# Side-chain swaps in a minibinder against a CFEM domain-containing protein

The target was a CFEM domain-containing protein from leotiomyceta.

Target sequence: MKFSTTMIAIAAAGLASAQLPNVPRCSINCFVSALTSDGCSQLLDFKCHCQKPELVTTITPCVEAACGYNDRVSVSNIVVAQCSSAGHPIDIPPVATKA

Starting binder sequence: SKKMAEMLADALALVRLLVFMVGGVAPDLADELMEEVDDIAEKMPGMSKEESVRRMKRIVERVKRETAEYGDKEIENLVRHAEKSIKKIEQ

Folding the sequences together gives this model.
Amino acid sequence: MKFSTTMIAIAAAGLASAQLPNVPRCSINCFVSALTSDGCSQLLDFKCHCQKPELVTTITPCVEAACGYNDRVSVSNIVVAQCSSAGHPIDIPPVATKA
Amino acid sequence: SKKMAEMLADALALVRLLVFMVGGVAPDLADELMEEVDDIAEKMPGMSKEESVRRMKRIVERVKRETAEYGDKEIENLVRHAEKSIKKIEQ
């Protein structure tokens, strides 16, 4: 099953490439806080979010405080994949095993 | 309009995240509510703004009522975001 960005904009399928439901539960509030406060007008507009430096700098410390190592790796992978799909690939520093 | 459709999509996304977070404390409730979220998503292009809001509010109110005993601050925070998003639609 494949969903397109167009289907998200129409709200017809709802489950599209915006895979926020697949993020670890510990990270959900980190994402909501970052995505609602970065000046982008739409929660699901990753073309906008992925161009904001706040995406990484806001989410990273929040996830470090709220999530364990494996969940932090999952968040990093999800953000990289999401931004690549949105046409604005980003680099995220490796997740620290011990800081 | 296009802006209204975007606001509805944003509100539904927050409601979906809320129901997913509920799965950490009340998985059976979350499964039931996720079916309602999916039905709203499927039908939203043909639903009035008022019906969309009513159905999303019903989900949020069920979450508030049925998870209150857990005192989960993360659920409460996400409820606030969902309510704010729905309120924008009503303005």
């Amino acid at each position: 099953m494949k969903f397109s960005t167009t289907m998200i904009a129409i709200a017809a399928a709802g489950l599209a490439s915006a895979q926020l439901p697949n993020v670890p539960r510990c990270s959900i509030n980190c994402f909501v806080s970052a995505l609602t406060s970065d000046g982008c007008s739409q929660l699901l507009d990753f073309k906008c979010h992925c161009q904001k430096p706040e995406l990484v700098t806001t989410i990273t410390p929040c996830v470090e405080a709220a999530c364990g190592y494996n969940d932090r790796v999952s968040v990093s992978n999800i953000v990289v994949a999401q931004c690549s799909s949105a046409g604005h690939p980003i680099d995220i520093p490796p997740v620290a095993t011990k800081a | 309009s296009k802006k209204m459709a975007e606001m509805l999509a944003d509100a539904l996304a927050l409601v979906r995240l809320l129901v997913f977070m509920v799965g950490g404390v009340a998985p059976d409730l979350a499964d039931e509510l996720m079916e309602e979220v999916d039905d709203i998503a499927e039908k939203m292009p043909g639903m009035s703004k008022e019906e969309s809001v009513r159905r999303m509010k019903r989900i949020v109110e069920r979450v508030k009522r049925e998870t209150a005993e857990y005192g989960d601050k993360e659920i409460e925070n996400l409820v606030r975001h969902a309510e704010k998003s729905i309120k924008k639609i009503e303005q």

All structures and binding outcomes here are computed predictions, with no affinity measurements behind them.

## Helix 1 and the contacts around target I28 and Q42

The first candidate, E6→N/M21→Q, ranked far higher than the starting binder. On helix 1, binder Q21 kept methionine's contact with target I28 and added a hydrogen bond to the backbone of target R25. Binder N6 still lay against target Q42 but lacked glutamate's hydrogen bond. The pose shifted, bringing binder R16 into a hydrogen bond with target Q19 and binder L78 against target I28. An amide able to pair with the target's backbone may have helped, although neither swap was tested alone. This candidate became the parent, the design on which further swaps were made.

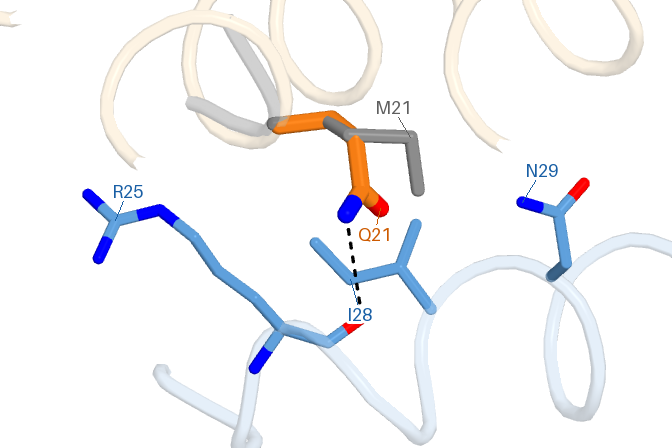
Binder M21→Q is shown with the old side chain in gray, the new one in orange, and target R25, I28 and N29 in blue. These views use one predicted model apiece and draw its polar contacts as dashes; the description keeps to bonds found in a majority of the models.

D10→M ranked about level with the parent and was not kept. Methionine gave up aspartate's hydrogen bond to the backbone of target L43, but stayed against target Q42 and L43 and reached T36. As the binder moved, its R16 also lost the bond to target Q19. New nonpolar packing may have offset these losses.

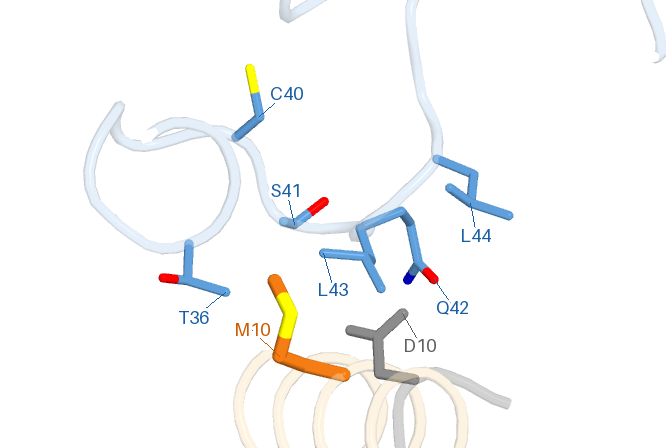
Binder D10→M is shown with target T36, Q42, L43 and L44.

L78→K was predicted to destabilize the complex greatly and was discarded. On binder helix 4, leucine had rested against target I28, N29 and V32. The lysine variant could not be placed reliably, so its contacts were unknown, but a charge would probably be costly to bury against this largely nonpolar patch.

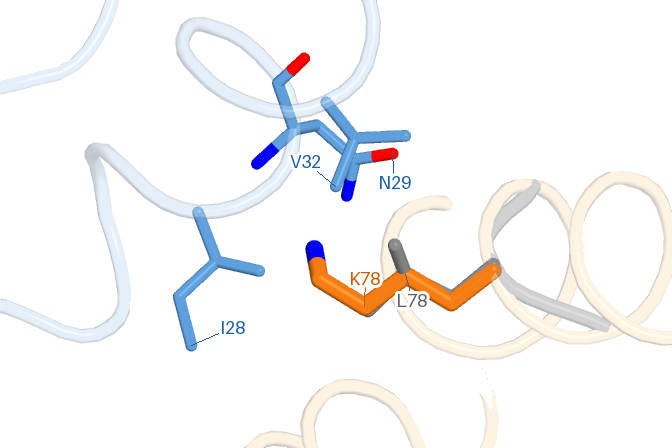
Binder L78→K is overlaid on the parent's pose beside target I28, N29 and V32.

With N6→L, the ranking hardly moved and the parent stayed. The pose shifted, and leucine only grazed target Q42, where asparagine had made closer contact. That contact apparently contributed little.

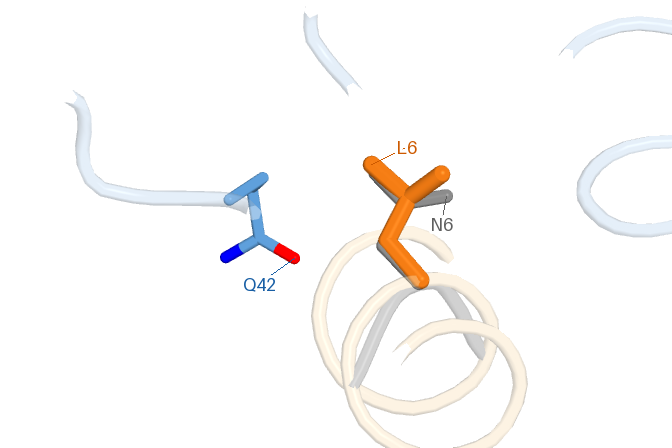
Binder N6→L is shown near target Q42, with the parent overlaid on the new pose.

The candidate D10→Q/F20→L/H81→L ranked far lower and was dropped. Binder Q10 touched target L44 in place of Q42 and L43, losing the backbone bond. Binder L20 kept its main-chain bond to target R25 but left I28, while binder L81 only brushed target V32 and L43. In the shifted pose, binder L14 and R16 also parted from target V32 and Q19, respectively. The losses were widespread and could not be assigned to one swap.

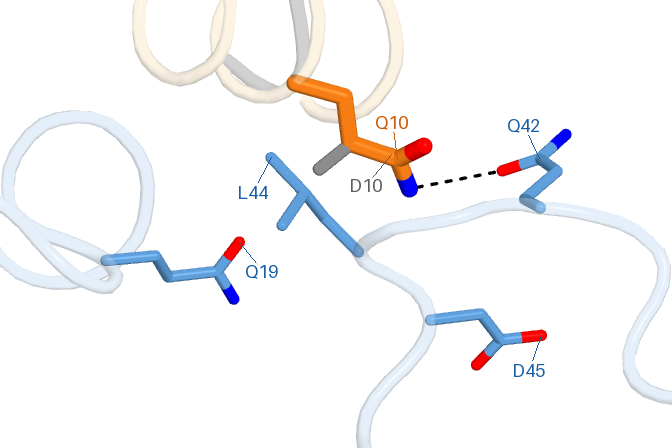
Binder D10→Q is shown with target Q19, Q42, L44 and D45, with the parent overlaid on the new pose.

## Helix 1 along the target's loops

L17→A ranked higher and became the new parent. Leucine had pressed against target L20 and I28, which alanine scarcely reached, but binder A9 and A13 gained contacts with target A18 and Q19, respectively. Removing bulk probably let the helix settle closer to that loop.

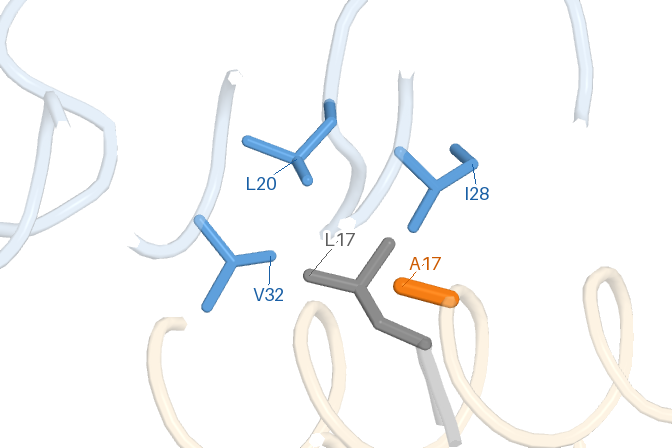
Binder L17→A is shown facing target L20, I28 and V32.

Together, F20→Q/E36→K/K73→P were predicted to stabilize the complex, and all three passed into the parent. Binder Q20 retained the main-chain bond to target R25 and the contact with I28, without phenylalanine's packing against R25. Binder positions 36 and 73 had no persistent target contact before or after. The contacts did not explain the gain.

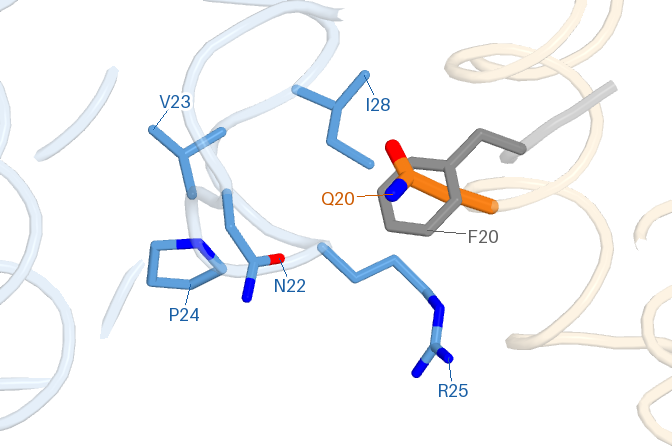
Binder F20→Q is shown with target N22, V23, P24, R25 and I28.

N6→L/K36→Y left the ranking essentially unchanged, and neither swap was retained. In this parent, binder N6 hydrogen-bonded to target Q42; leucine kept only the packing, which suggested that the bond was dispensable. Binder Y36, like the lysine it replaced, made no lasting contact with the target.

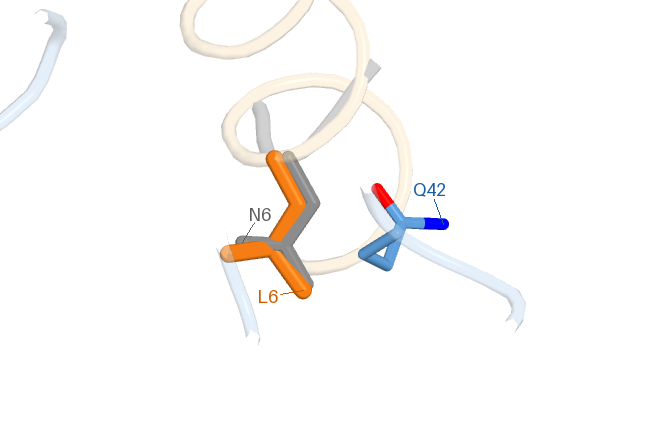
Binder N6→L is shown beside target Q42.

## Target N29 and the A18 and L43 loops

E74→D ranked alongside the parent and was not adopted. Aspartate preserved the packing and the main-chain bond with target N29, and added a side-chain hydrogen bond to it. The extra bond brought no evident benefit, perhaps because water competes well for such polar groups.

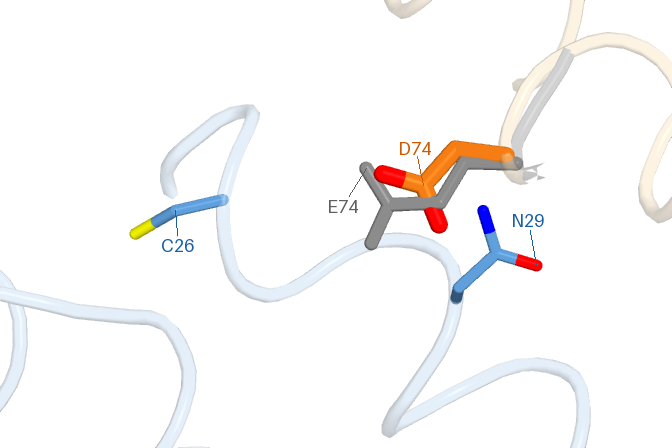
Binder E74→D is shown with target C26 and N29.

A lower rank followed A13→W, so alanine stayed. Binder A13 had nestled against target Q19 and L44, with a hydrogen bond between its backbone and that of target A18. Tryptophan reached target L20, V32, L43 and L44, but the backbone bond disappeared, as did the contacts of binder A9 and L12 with target A18 and of binder D10 with target Q42. The large ring probably wedged the helix away from the loop around target A18.

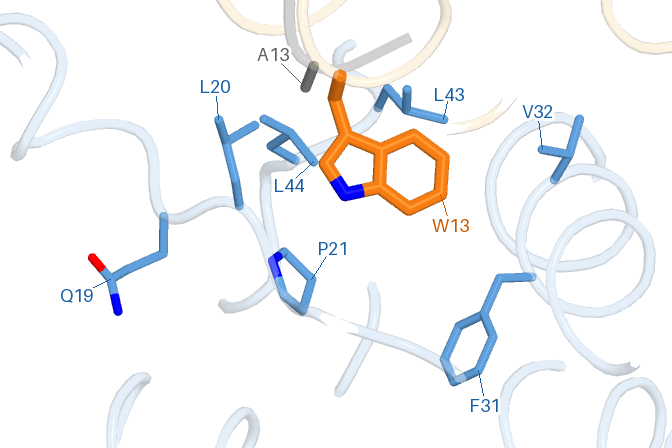
Binder A13→W is shown among target Q19, L20, V32, L43 and L44.

D10→N was predicted to destabilize the complex and was set aside. Aspartate had hydrogen-bonded to the backbones of both target L43 and L44. Asparagine held on to target L43 but lost the L44 bond and the Q42 contact, while binder P45 newly touched target L15. A carboxylate suits consecutive backbone NH groups, which may explain its advantage over the amide. The charge was not indispensable, however, since methionine had been tolerated in an earlier parent, possibly through its broader packing.

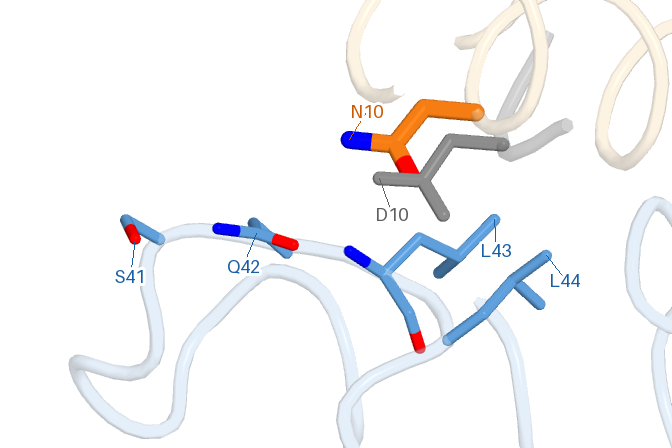
Binder D10→N is shown with target S41, Q42, L43 and L44.

R16→L/E74→Y/N77→Y ranked far below the parent, which was retained. Binder R16 had lain against target Q19, while binder N77 and the backbone of E74 had hydrogen-bonded to target N29. No dependable pose emerged for this candidate. Two aromatic rings may have crowded target N29, but their effect could not be separated from the loss of arginine.

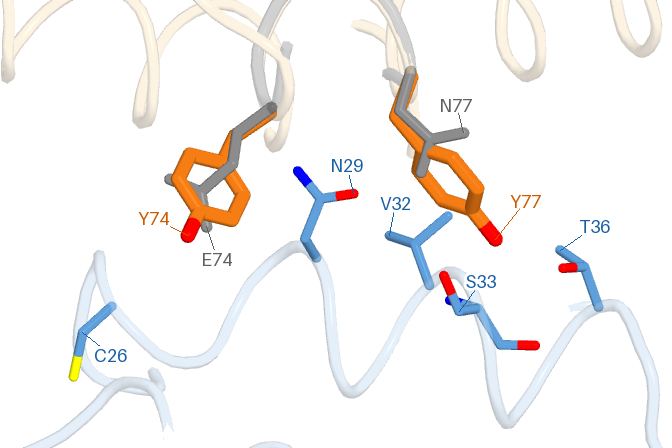
Binder E74→Y/N77→Y is overlaid on the parent's pose near target C26, N29, V32, S33 and T36.

## The helix 1 face from target A18 to V32

No appreciable change in rank came from N6→L/Q20→L, and the parent stood. Binder L6 again touched target Q42 without a hydrogen bond. Binder L20 kept both the main-chain bond to target R25 and the contact with I28, neither of which requires a polar side chain. Leucine at position 20 was thus acceptable, at least in this parent.

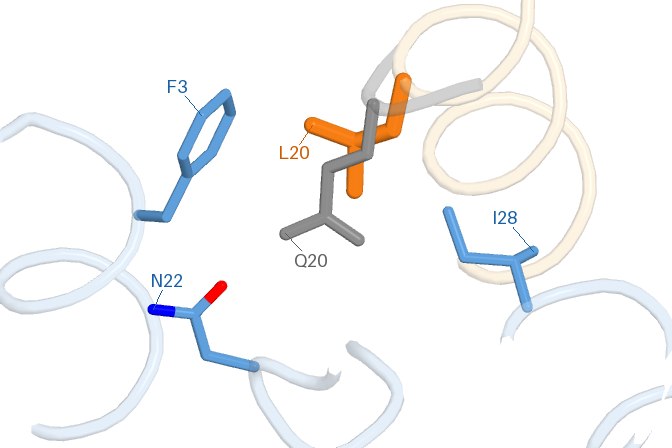
Binder Q20→L is shown with target F3, N22 and I28.

A9→M/L12→D ranked lower and was not carried forward. Binder M9 maintained alanine's contact with target A18, whereas binder D12 lost the one leucine had made. Binder D10 also lost its bond to the backbone of target L44, and binder A13 left target Q19. A short, charged side chain is a plausible mismatch for the methyl group of target A18, though the added bulk at position 9 may also have mattered.

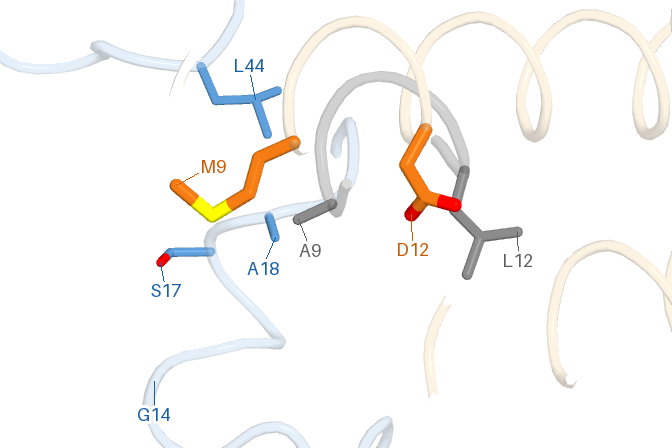
Binder A9→M/L12→D is shown with target G14, S17, A18 and L44.

A17→S was predicted to leave the stability of the complex about the same, and alanine was kept. Both side chains only skimmed target L20, I28 and V32. Taken with the earlier gain on removing leucine, this suggested that small size mattered more here than polarity.

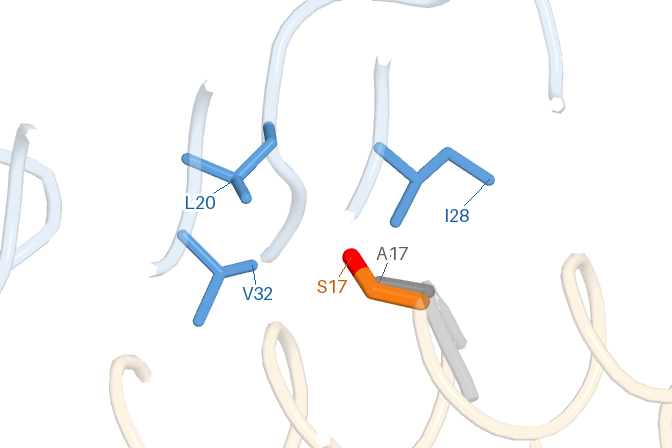
Binder A17→S is shown facing target L20, I28 and V32.

The pair L12→Y/L14→V ranked far lower and was rejected. Binder Y12 kept its contact with target A18 and reached target L15. Binder V14, however, made only a glancing contact with target L43, where leucine had spanned V32 and L43. Binder R16 gained a bond to target Q19, but binder A9, D10 and H81 lost interactions with target A18, L44 and T36, respectively. Valine may have been too short for the nonpolar patch, or tyrosine may have disturbed the neighboring fit.

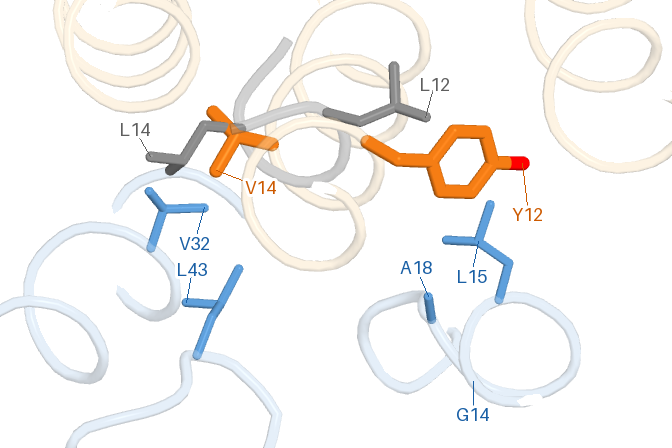
Binder L12→Y/L14→V is shown with target G14, L15, A18, V32 and L43.

Q20→R ranked roughly even with the parent and did not replace it. Arginine preserved the interactions with target R25 and I28, and added hydrogen bonds to target N22 and the backbone of target V23. The cost of ordering a long, well-hydrated side chain may have canceled their benefit.

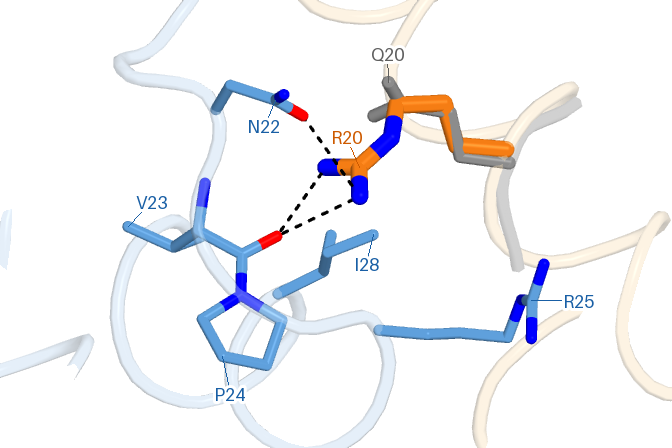
Binder Q20→R is shown with target N22, V23, P24, R25 and I28.

## The interface as a whole

The best design overall carried E6→N/L17→A/F20→Q/M21→Q/E36→K/K73→P. It ranked far higher than the starting binder, and its interface was predicted with confidence.

Final binder sequence: SKKMANMLADALALVRALVQQVGGVAPDLADELMEKVDDIAEKMPGMSKEESVRRMKRIVERVKRETAEYGDPEIENLVRHAEKSIKKIEQ

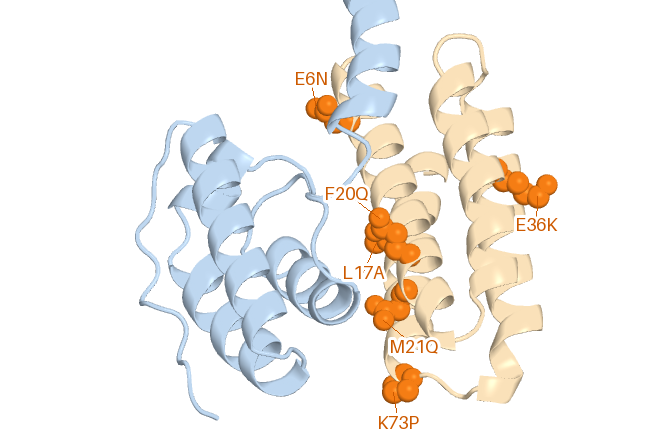
The final complex is shown with the target in pale blue, the binder in pale orange, and side chains that differ from the start as orange spheres.

The predictions favored a binder that laid helix 1 along the target's A18–Q19 and Q42–L44 loops and helix 4 against target I28, N29 and V32. Leucine suited binder position 78, beside target I28 and V32. Combined swaps gave less direct support for keeping binder L12 and L14 on their nonpolar patches, R16 against target Q19, N77 bonded to target N29, and H81 against target V32 and T36. Small side chains were favored in the middle of helix 1, with alanine at 13 and alanine or serine at 17. Aspartate at binder position 10 engaged the backbone of target L43 and L44, although methionine was tolerated.

Binder Q21 arrived with a large gain but had no steady contact in the final model, so its role remained uncertain. Binder positions 6 and 20 accepted polar or nonpolar residues, and extra hydrogen bonds from 20 or 74 brought no predicted advantage. The predictions argued against lysine at 78, bulk at 13 or 17, and asparagine at 10. They also disfavored the combinations that shortened binder L14, put a charge at 12, or set two tyrosines beside target N29.